Shaping a minibinder against a plant dioxygenase

A protein surface that mixes oily side chains, charged groups and exposed backbone poses a chemical problem: a partner must displace water without leaving polar groups unsatisfied. Here that surface belongs to an Fe2OG dioxygenase domain-containing protein from rosids. Nothing was measured; the structures are predictions, and every outcome is inferred from them.

Target sequence: MLLLVAALHELDPLYKEFTYSSKISSLILSLGYRRPVIMQSMYIFKQPGIGGEVVPHQDNSFVYTDPTSCTGLWMALEDSTTVNGCLWAIPGSHKNGLVRRFIRGEKGVTFDRPSPSYQQKDFVPIEMKAGSIIAIHGDLIHQSFENLSSKSSHAYSLHVVQTDGCKWAQDNWIQREKMPEPHFVLP

Starting binder, 63 residues: MIKLIEIIDEDPEIFIFQDDDGTEYFIFADSGAIFPDKDDLTIEKLKELKDEFIKVYKKYKKR

A model of the two together, with the target as the first chain:
């Protein structure tokens, strides 16, 4: 059974401690963030032989500020391979910009544009050793497949946005009453 | 009580549930990710949503 928890860094003390660790803070700092906010975290648990893929998408379609600023940090909790549902991405696709947003409009929530068709031949696998972290640009087109191995596959991901010079978009499908506290603030 | 109020039949498929207080919960069918539309999500609510989603999803996929 695939189970994801969107607020794990707020619900579980061990994940909170890891999320706010010096290693994660240093990584976010090195990406140029001045006032980063962690908007979501997910524990990705893919059971053998049962588990959905994550369809091709861009994180800025769902976790967006104006101007866009999302970076996904994806952490392999065990070796991640093409057999157990690793990430795949279209190299350089972030340079073509954001193709759509999931918005709250006058008549409810919707995608503001249809999904483009992607060709699988354009994707490359991103295999990772356990303990590795990859930073995913918010406009990078990426996906993953179900776990076809005999062992479970675990990952932890964070979505970080900038709040120095960027604002949580007013048409966001998620209507946060308060932004989370910044992870850190540079003077 | 949580009720299914909408299915966005696109890519990804997104199932929208609503609680008695009007809070909406978005379940992405591809990943199983659950997001509230406003504030924090409790562990009790996660269990309730997971159980209801599995029932609805089985019916949806039979079509």
């Amino acid at each position: 059974m695939l189970l994801l928890v969107a607020a794990l860094h707020e619900l579980d003390p061990l994940y909170k401690e890891f999320t706010y660790s010096s290693k994660i803070s240093s990584l976010i700092l090195s990406l140029g963030y001045r006032r980063p906010v962690i908007m979501q975290s997910m524990y990705i648990f893919k059971q053998p032989g049962i588990g959905g893929e994550v369809v091709p998408h861009q994180d800025n379609s769902f976790v967006y500020t104006d101007p866009t600023s999302c970076t996904g940090l994806w952490m392999a909790l065990e070796d991640s391979t093409t057999v157990n549902g690793c990430l795949w991405a279209i190299p350089g696709s972030h340079k073509n910009g954001l193709v759509r947003r999931f918005i709250r409009g006058e008549k409810g929530v919707t995608f503001d544009r249809p999904s483009p068709s992607y060709q699988q031949k354009d994707f490359v696998p991103i295999e990772m050793k356990a303990g590795s972290i990859i930073a995913i640009h918010g406009d990078l087109i990426h996906q993953s497949f179900e776990n076809l191995s005999s062992k479970s596959s675990h990952a932890y991901s964070l979505h970080v946005v900038q709040t120095d010079g960027c604002k949580w978009a007013q048409d966001n499908w998620i209507q946060r009453e308060k932004m989370p506290e910044p992870h850190f603030v540079l003077p | 009580m949580i009720k299914l109020i909408e299915i966005i039949d696109e890519d990804p498929e997104i199932f929208i549930f609503q609680d008695d207080d009007g809070t909406e919960y978005f379940i992405f069918a591809d990943s199983g990710a659950i997001f509230p539309d406003k504030d924090d999500l409790t562990i009790e609510k996660l269990k309730e949503l997971k159980d209801e989603f599995i029932k609805v999803y089985k019916k949806y996929k039979k079509r």

Each variant is made from, and compared with, the incumbent, the best design so far. Substitutions are always in the binder, and the partners they touch are in the target.

What happens with D30G+A33E? Loop residue Asp30 touches target Val54 and hydrogen-bonds to the Val55 backbone, while Ala33 in strand 4 meets Met42. Predicted affinity is about level, and the incumbent stays. Gly30 only grazes Gly52 and Glu53, and Glu33 keeps Met42, suggesting that the aspartate's hydrogen bond is dispensable.

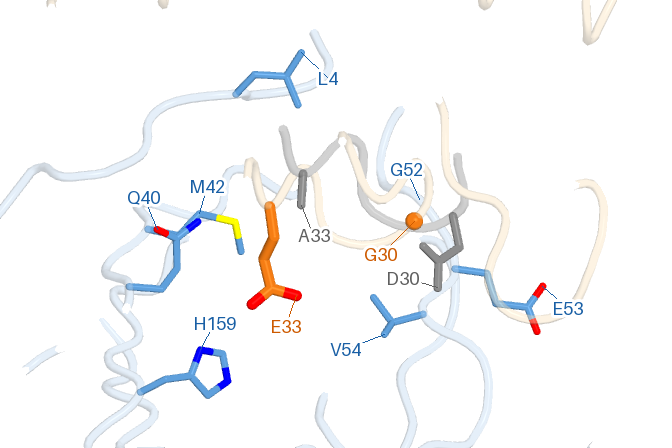
D30G+A33E near target Met42, Glu53 and Val54, with old side chains gray, new ones orange and target residues blue. In every panel, a dashed line is a polar contact in that particular model; the description keeps to bonds found in a majority of the models.

How does I14G fare, given that Ile14 in strand 2 rests against target Phe102 and Phe111? Predicted affinity falls. The binder cannot be placed reliably, probably because glycine leaves those rings uncovered and loosens the strand.

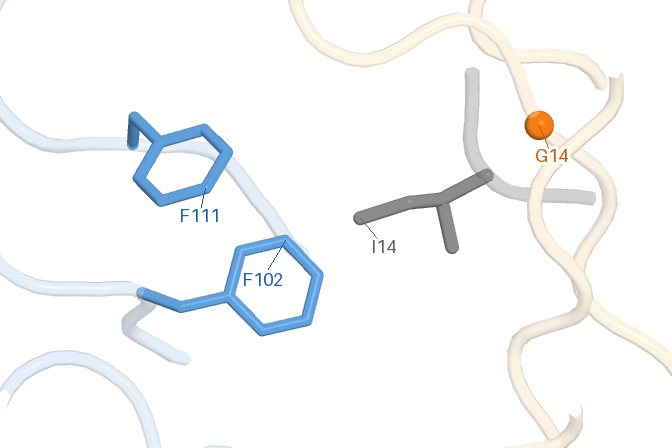
I14G beside target Phe102 and Phe111.

What follows from E10R+F26A? Loop residue Glu10 touches target Phe111, and Phe26 in strand 3 contacts Phe102, Val109 and Trp173. The modelled interface deteriorates, leaving the pose uncertain. Losing the ring is a plausible cause, though arginine may contribute.

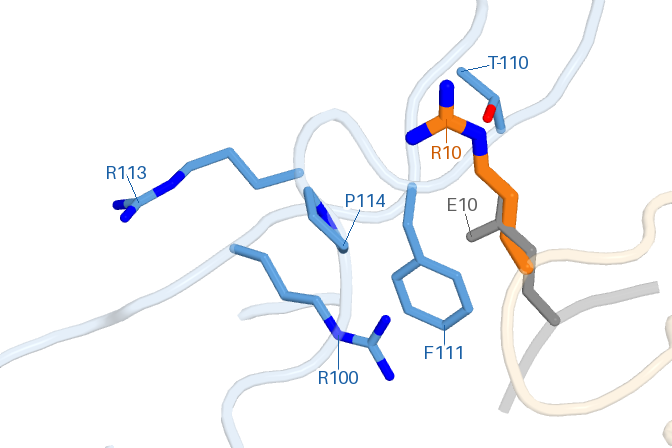
E10R near target Arg100, Phe111 and Arg113.

What does I34E+D39S do? Neither Ile34 in strand 4 nor loop residue Asp39 consistently touches the target. Predicted affinity falls sharply, and no dependable pose emerges. Contacts do not explain this; a charge replacing isoleucine might disturb the binder's fold.

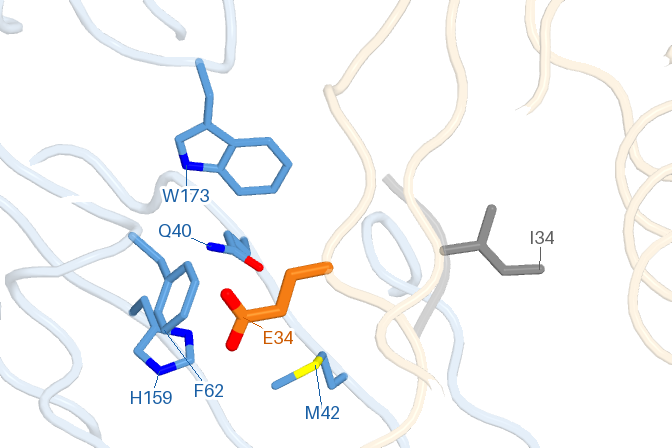
I34E laid onto the earlier pose, near target Met42, Phe62 and Trp173.

How does E6Q compare, when Glu6 in strand 1 has no regular target partner? Predicted affinity rises, making this the incumbent. Gln6 hydrogen-bonds to the backbone of target Val109, which binder Ile16 now also touches. The likely reason is that an amide can donate a hydrogen bond, whereas a carboxylate cannot.

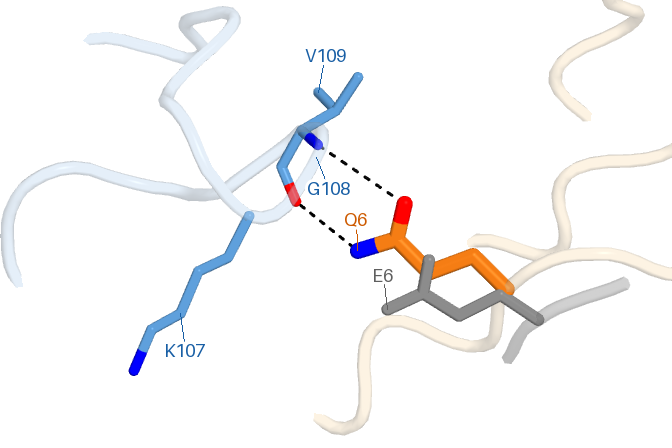
E6Q beside target Lys107, Gly108 and Val109.

What comes of D30Q+G32K? Asp30 now hydrogen-bonds to the backbones of target Glu53 and Val55, and Gly32 in strand 4 brushes Leu2. The modelled interface improves, and both substitutions carry forward. Gln30 keeps the Glu53 bond and rests against Val55, Lys32 reaches Met1, and binder Glu10 gains a salt bridge to target Arg100. These gains may outweigh salt bridges lost by binder Asp37 and Asp39, but neither substitution can be credited alone.

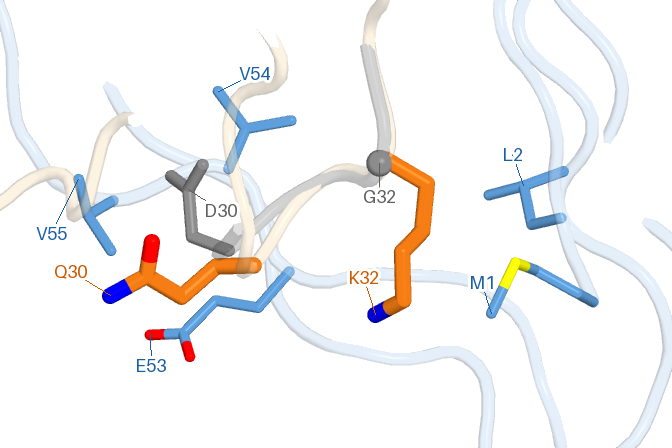
D30Q+G32K near target Met1, Glu53 and Val55.

What about E24L+F26M in strand 3? Glu24 forms a salt bridge with target Arg104, and Phe26 lies against Phe102, Val109 and Trp173. Predicted affinity falls steeply. Both new side chains touch Trp173, and Met26 also meets Phe62 and Phe102, but the pose shifts and binder Asp11 loses its contacts. The charge pair, the ring or both may keep the binder aligned.

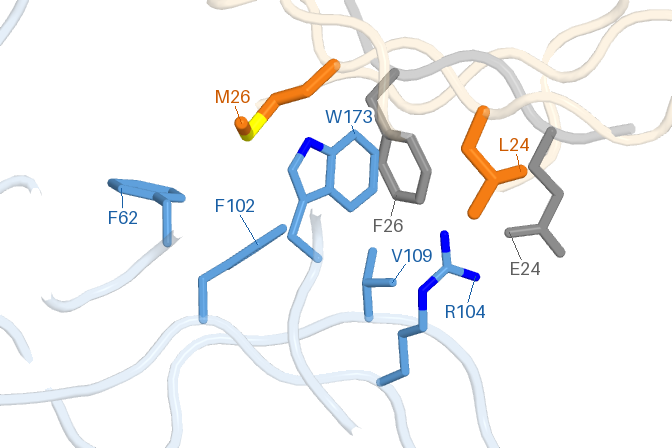
E24L+F26M near target Phe102, Arg104 and Trp173.

Where does Q6Y+K32L lead, with Gln6 bonded to target Val109 and Lys32 touching Met1? The modelled interface deteriorates badly. Tyr6 merely skims Val109, and Leu32 hardly reaches Leu2 and Gly51. Two defined contacts seem to have been traded for glancing ones.

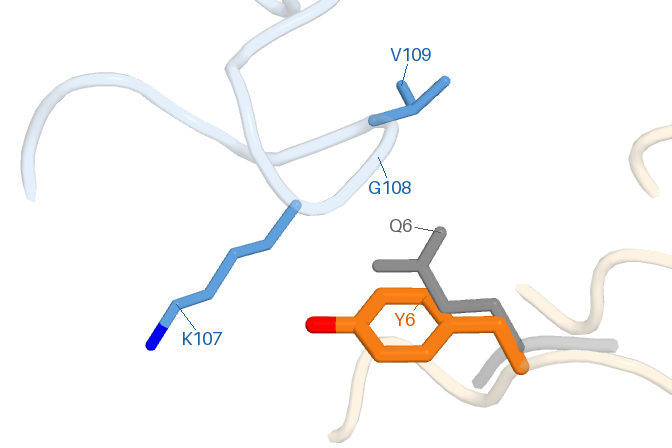
Q6Y beside target Gly108 and Val109.

What is the effect of E10D? Glu10 pairs with target Arg100, touches Phe111 and hydrogen-bonds to the Ser115 backbone. Predicted affinity hardly moves, so glutamate stays. Asp10 keeps all these contacts, suggesting that the shorter acid reaches far enough.

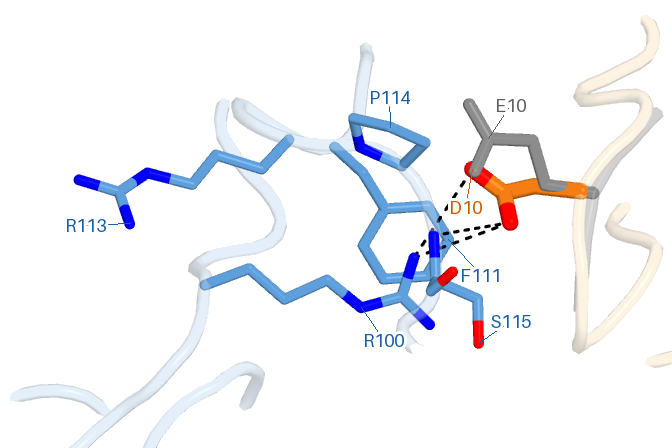
E10D near target Arg100, Phe111 and Ser115.

How does A33Y perform, now that Ala33 sits against target Leu4? The modelled interface is comparable, and alanine remains. Tyr33 adds contacts with Met42, Ile44 and Val54. There appears to be room for a ring, but the contacts do not explain why it brings no gain.

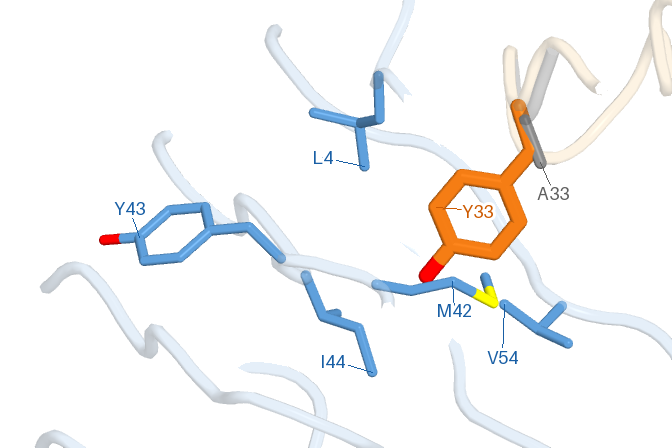
A33Y among target Leu4, Met42, Ile44 and Val54.

What results from E10S+I54L? Glu10 engages target Arg100, Phe111 and Ser115, whereas Ile54 in the binder's helix has no lasting contact. Predicted affinity holds roughly steady, and neither substitution is kept. Ser10 just brushes Phe111, as Leu54 does Met1. The salt bridge seems optional, unless leucine compensates.

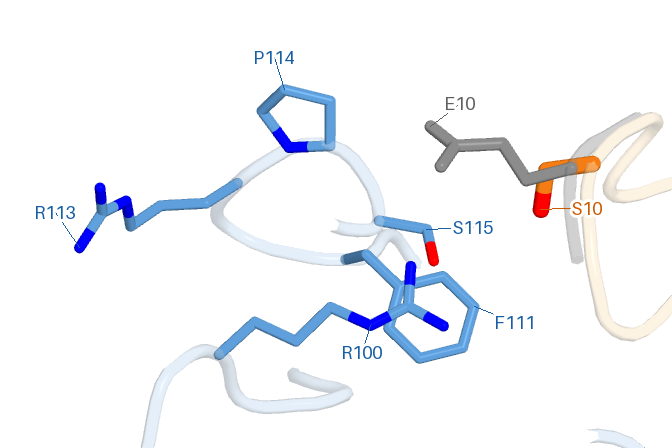
E10S near target Arg100, Phe111 and Ser115.

What does S31N+D37S bring to the binder's loops? Ser31 shares a backbone hydrogen bond with target Glu53 and touches Val54; Asp37 grazes Arg104, Ile174 and Gln175. Predicted affinity falls. Asn31 touches Leu2 and Val54 but lacks the backbone bond, and Ser37 has no regular partner. Either loss could be responsible.

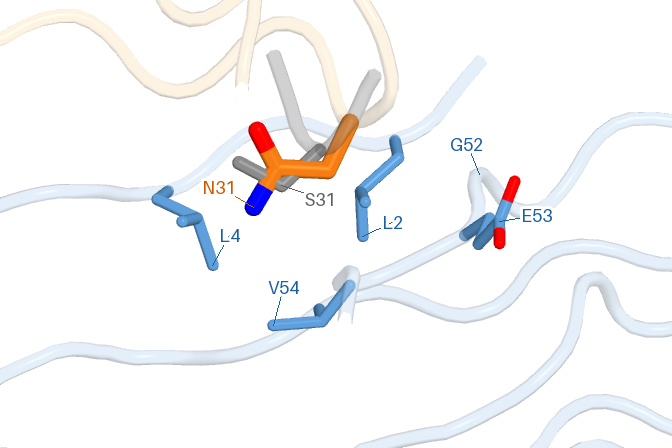
S31N near target Leu2, Glu53 and Val54.

What happens when Q6E restores the original residue in place of the glutamine bonded to target Val109? The modelled interface deteriorates. Glu6 only skims Gly108 and Val109, and binder Glu10 loses its salt bridge. This supports a role for a hydrogen-bond donor at position 6.

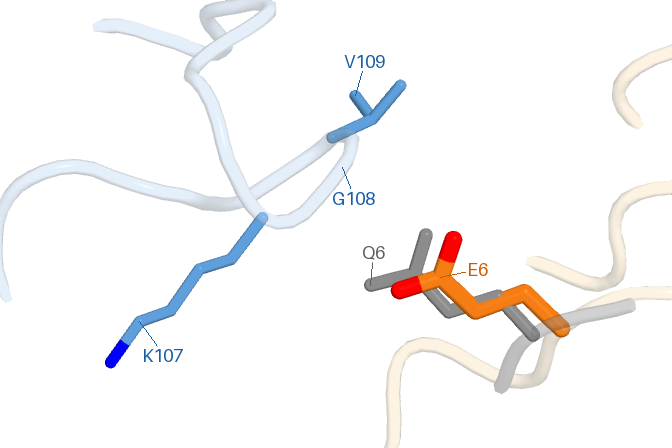
Q6E beside target Gly108 and Val109.

How does E10W+I16V turn out? Glu10 contacts target Arg100, Phe111 and Ser115, and Ile16 in strand 2 meets Val109. Predicted affinity falls a long way. Trp10 spreads across Val55, His57, Phe62 and Phe111, while Val16 loses Val109. Binder Ile8, Asp11 and Pro12 also lose contacts, so the large ring may displace its loop, although the shorter valine could share the blame.

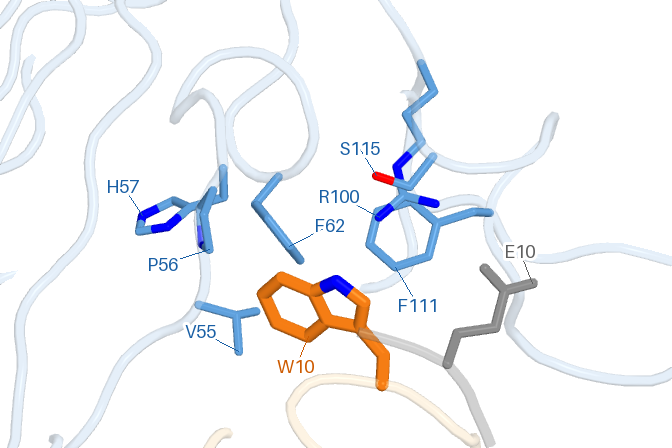
E10W among target Val55, His57, Phe62 and Phe111.

What of D11N+I43K? Loop residue Asp11 touches target Val55 and bonds through its backbone to Arg100; helical Ile43 has no consistent partner. Predicted affinity rises, and this variant becomes the incumbent. Asn11 keeps the same contacts, Lys43 gains none, and binder Phe35 picks up target Leu4. The contacts offer no clear explanation, and either substitution could matter.

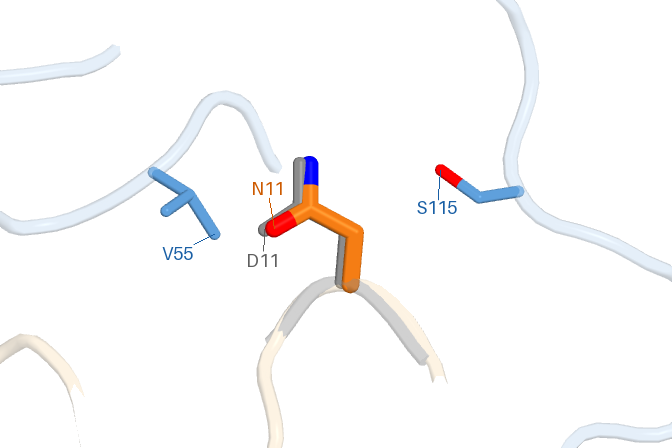
D11N near target Val55 and Ser115.

What does E10Y+F26V yield, where Glu10 meets target Arg100 and Phe111, and Phe26 meets Phe102, Val109 and Trp173? The modelled interface deteriorates severely, with no trustworthy pose. Added bulk at position 10 and a missing ring at 26 are both plausible causes.

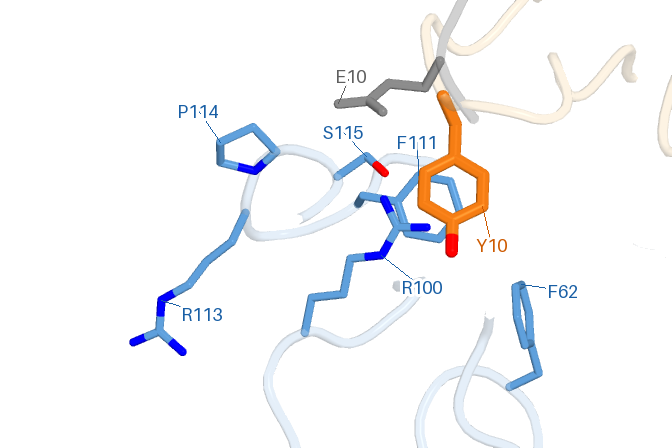
E10Y laid onto the earlier pose, near target Arg100 and Phe111.

How does N11Y+L46W compare? Asn11 contacts target Val55 and Arg100, while helical Leu46 makes no sustained contact. Predicted affinity falls. Tyr11 keeps both partners and adds Pro56 and a hydrogen bond to Glu53; Trp46 gains nothing. Binder Phe35 loses target Leu4 and Ile174, which may cost more than the additions repay.

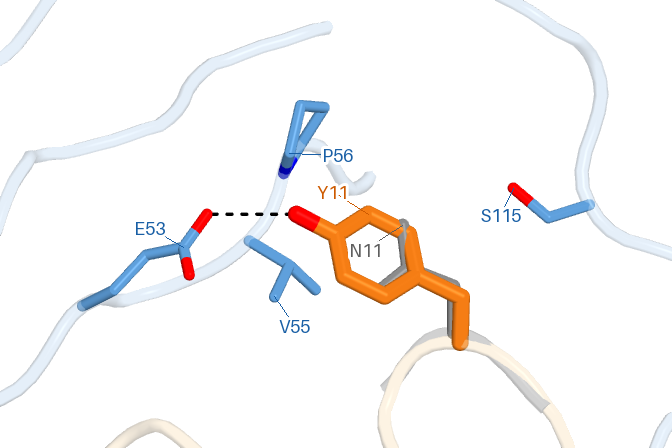
N11Y near target Glu53, Val55 and Pro56.

The best design overall carries E6Q+D11N+D30Q+G32K+I43K. Its interface is confidently modelled, and its predicted affinity is far above that of the start.

Final sequence: MIKLIQIIDENPEIFIFQDDDGTEYFIFAQSKAIFPDKDDLTKEKLKELKDEFIKVYKKYKKR

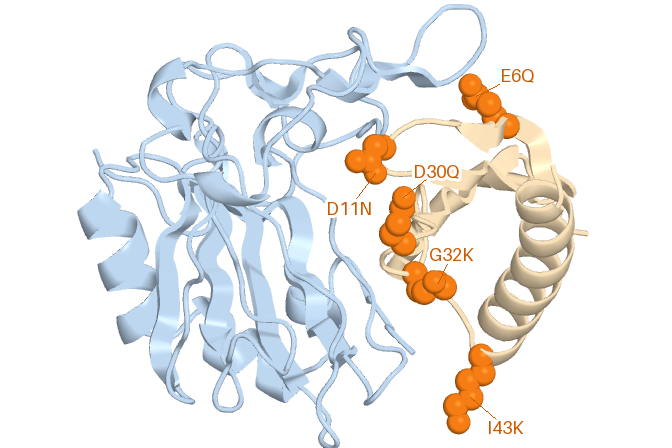
The final complex, with the target pale blue, the binder pale orange and substituted side chains as orange spheres.

The predictions favor a binder whose hydrophobic strand residues cover the target's aromatic patch. Binder Ile8, Ile14, Ile16 and Phe26 together cover target Phe102, Val109 and Phe111, while binder Phe26, Phe28 and Phe35 gather around target Trp173. Around this core they favor polar links: an amide at binder position 6 for the Val109 backbone, backbone bonds from positions 30 and 31 to Glu53 and from 11 to Arg100, and probably an acid at 24 for Arg104.

Position 10 accepts either acid or serine, and position 33 tolerates varied side chains. The models argue against glycine at 14 and glutamate at 6. On the less certain evidence of paired substitutions, they also discourage removing the ring at 26, placing aromatics at 6, 10 or 11, and putting an acid at 34.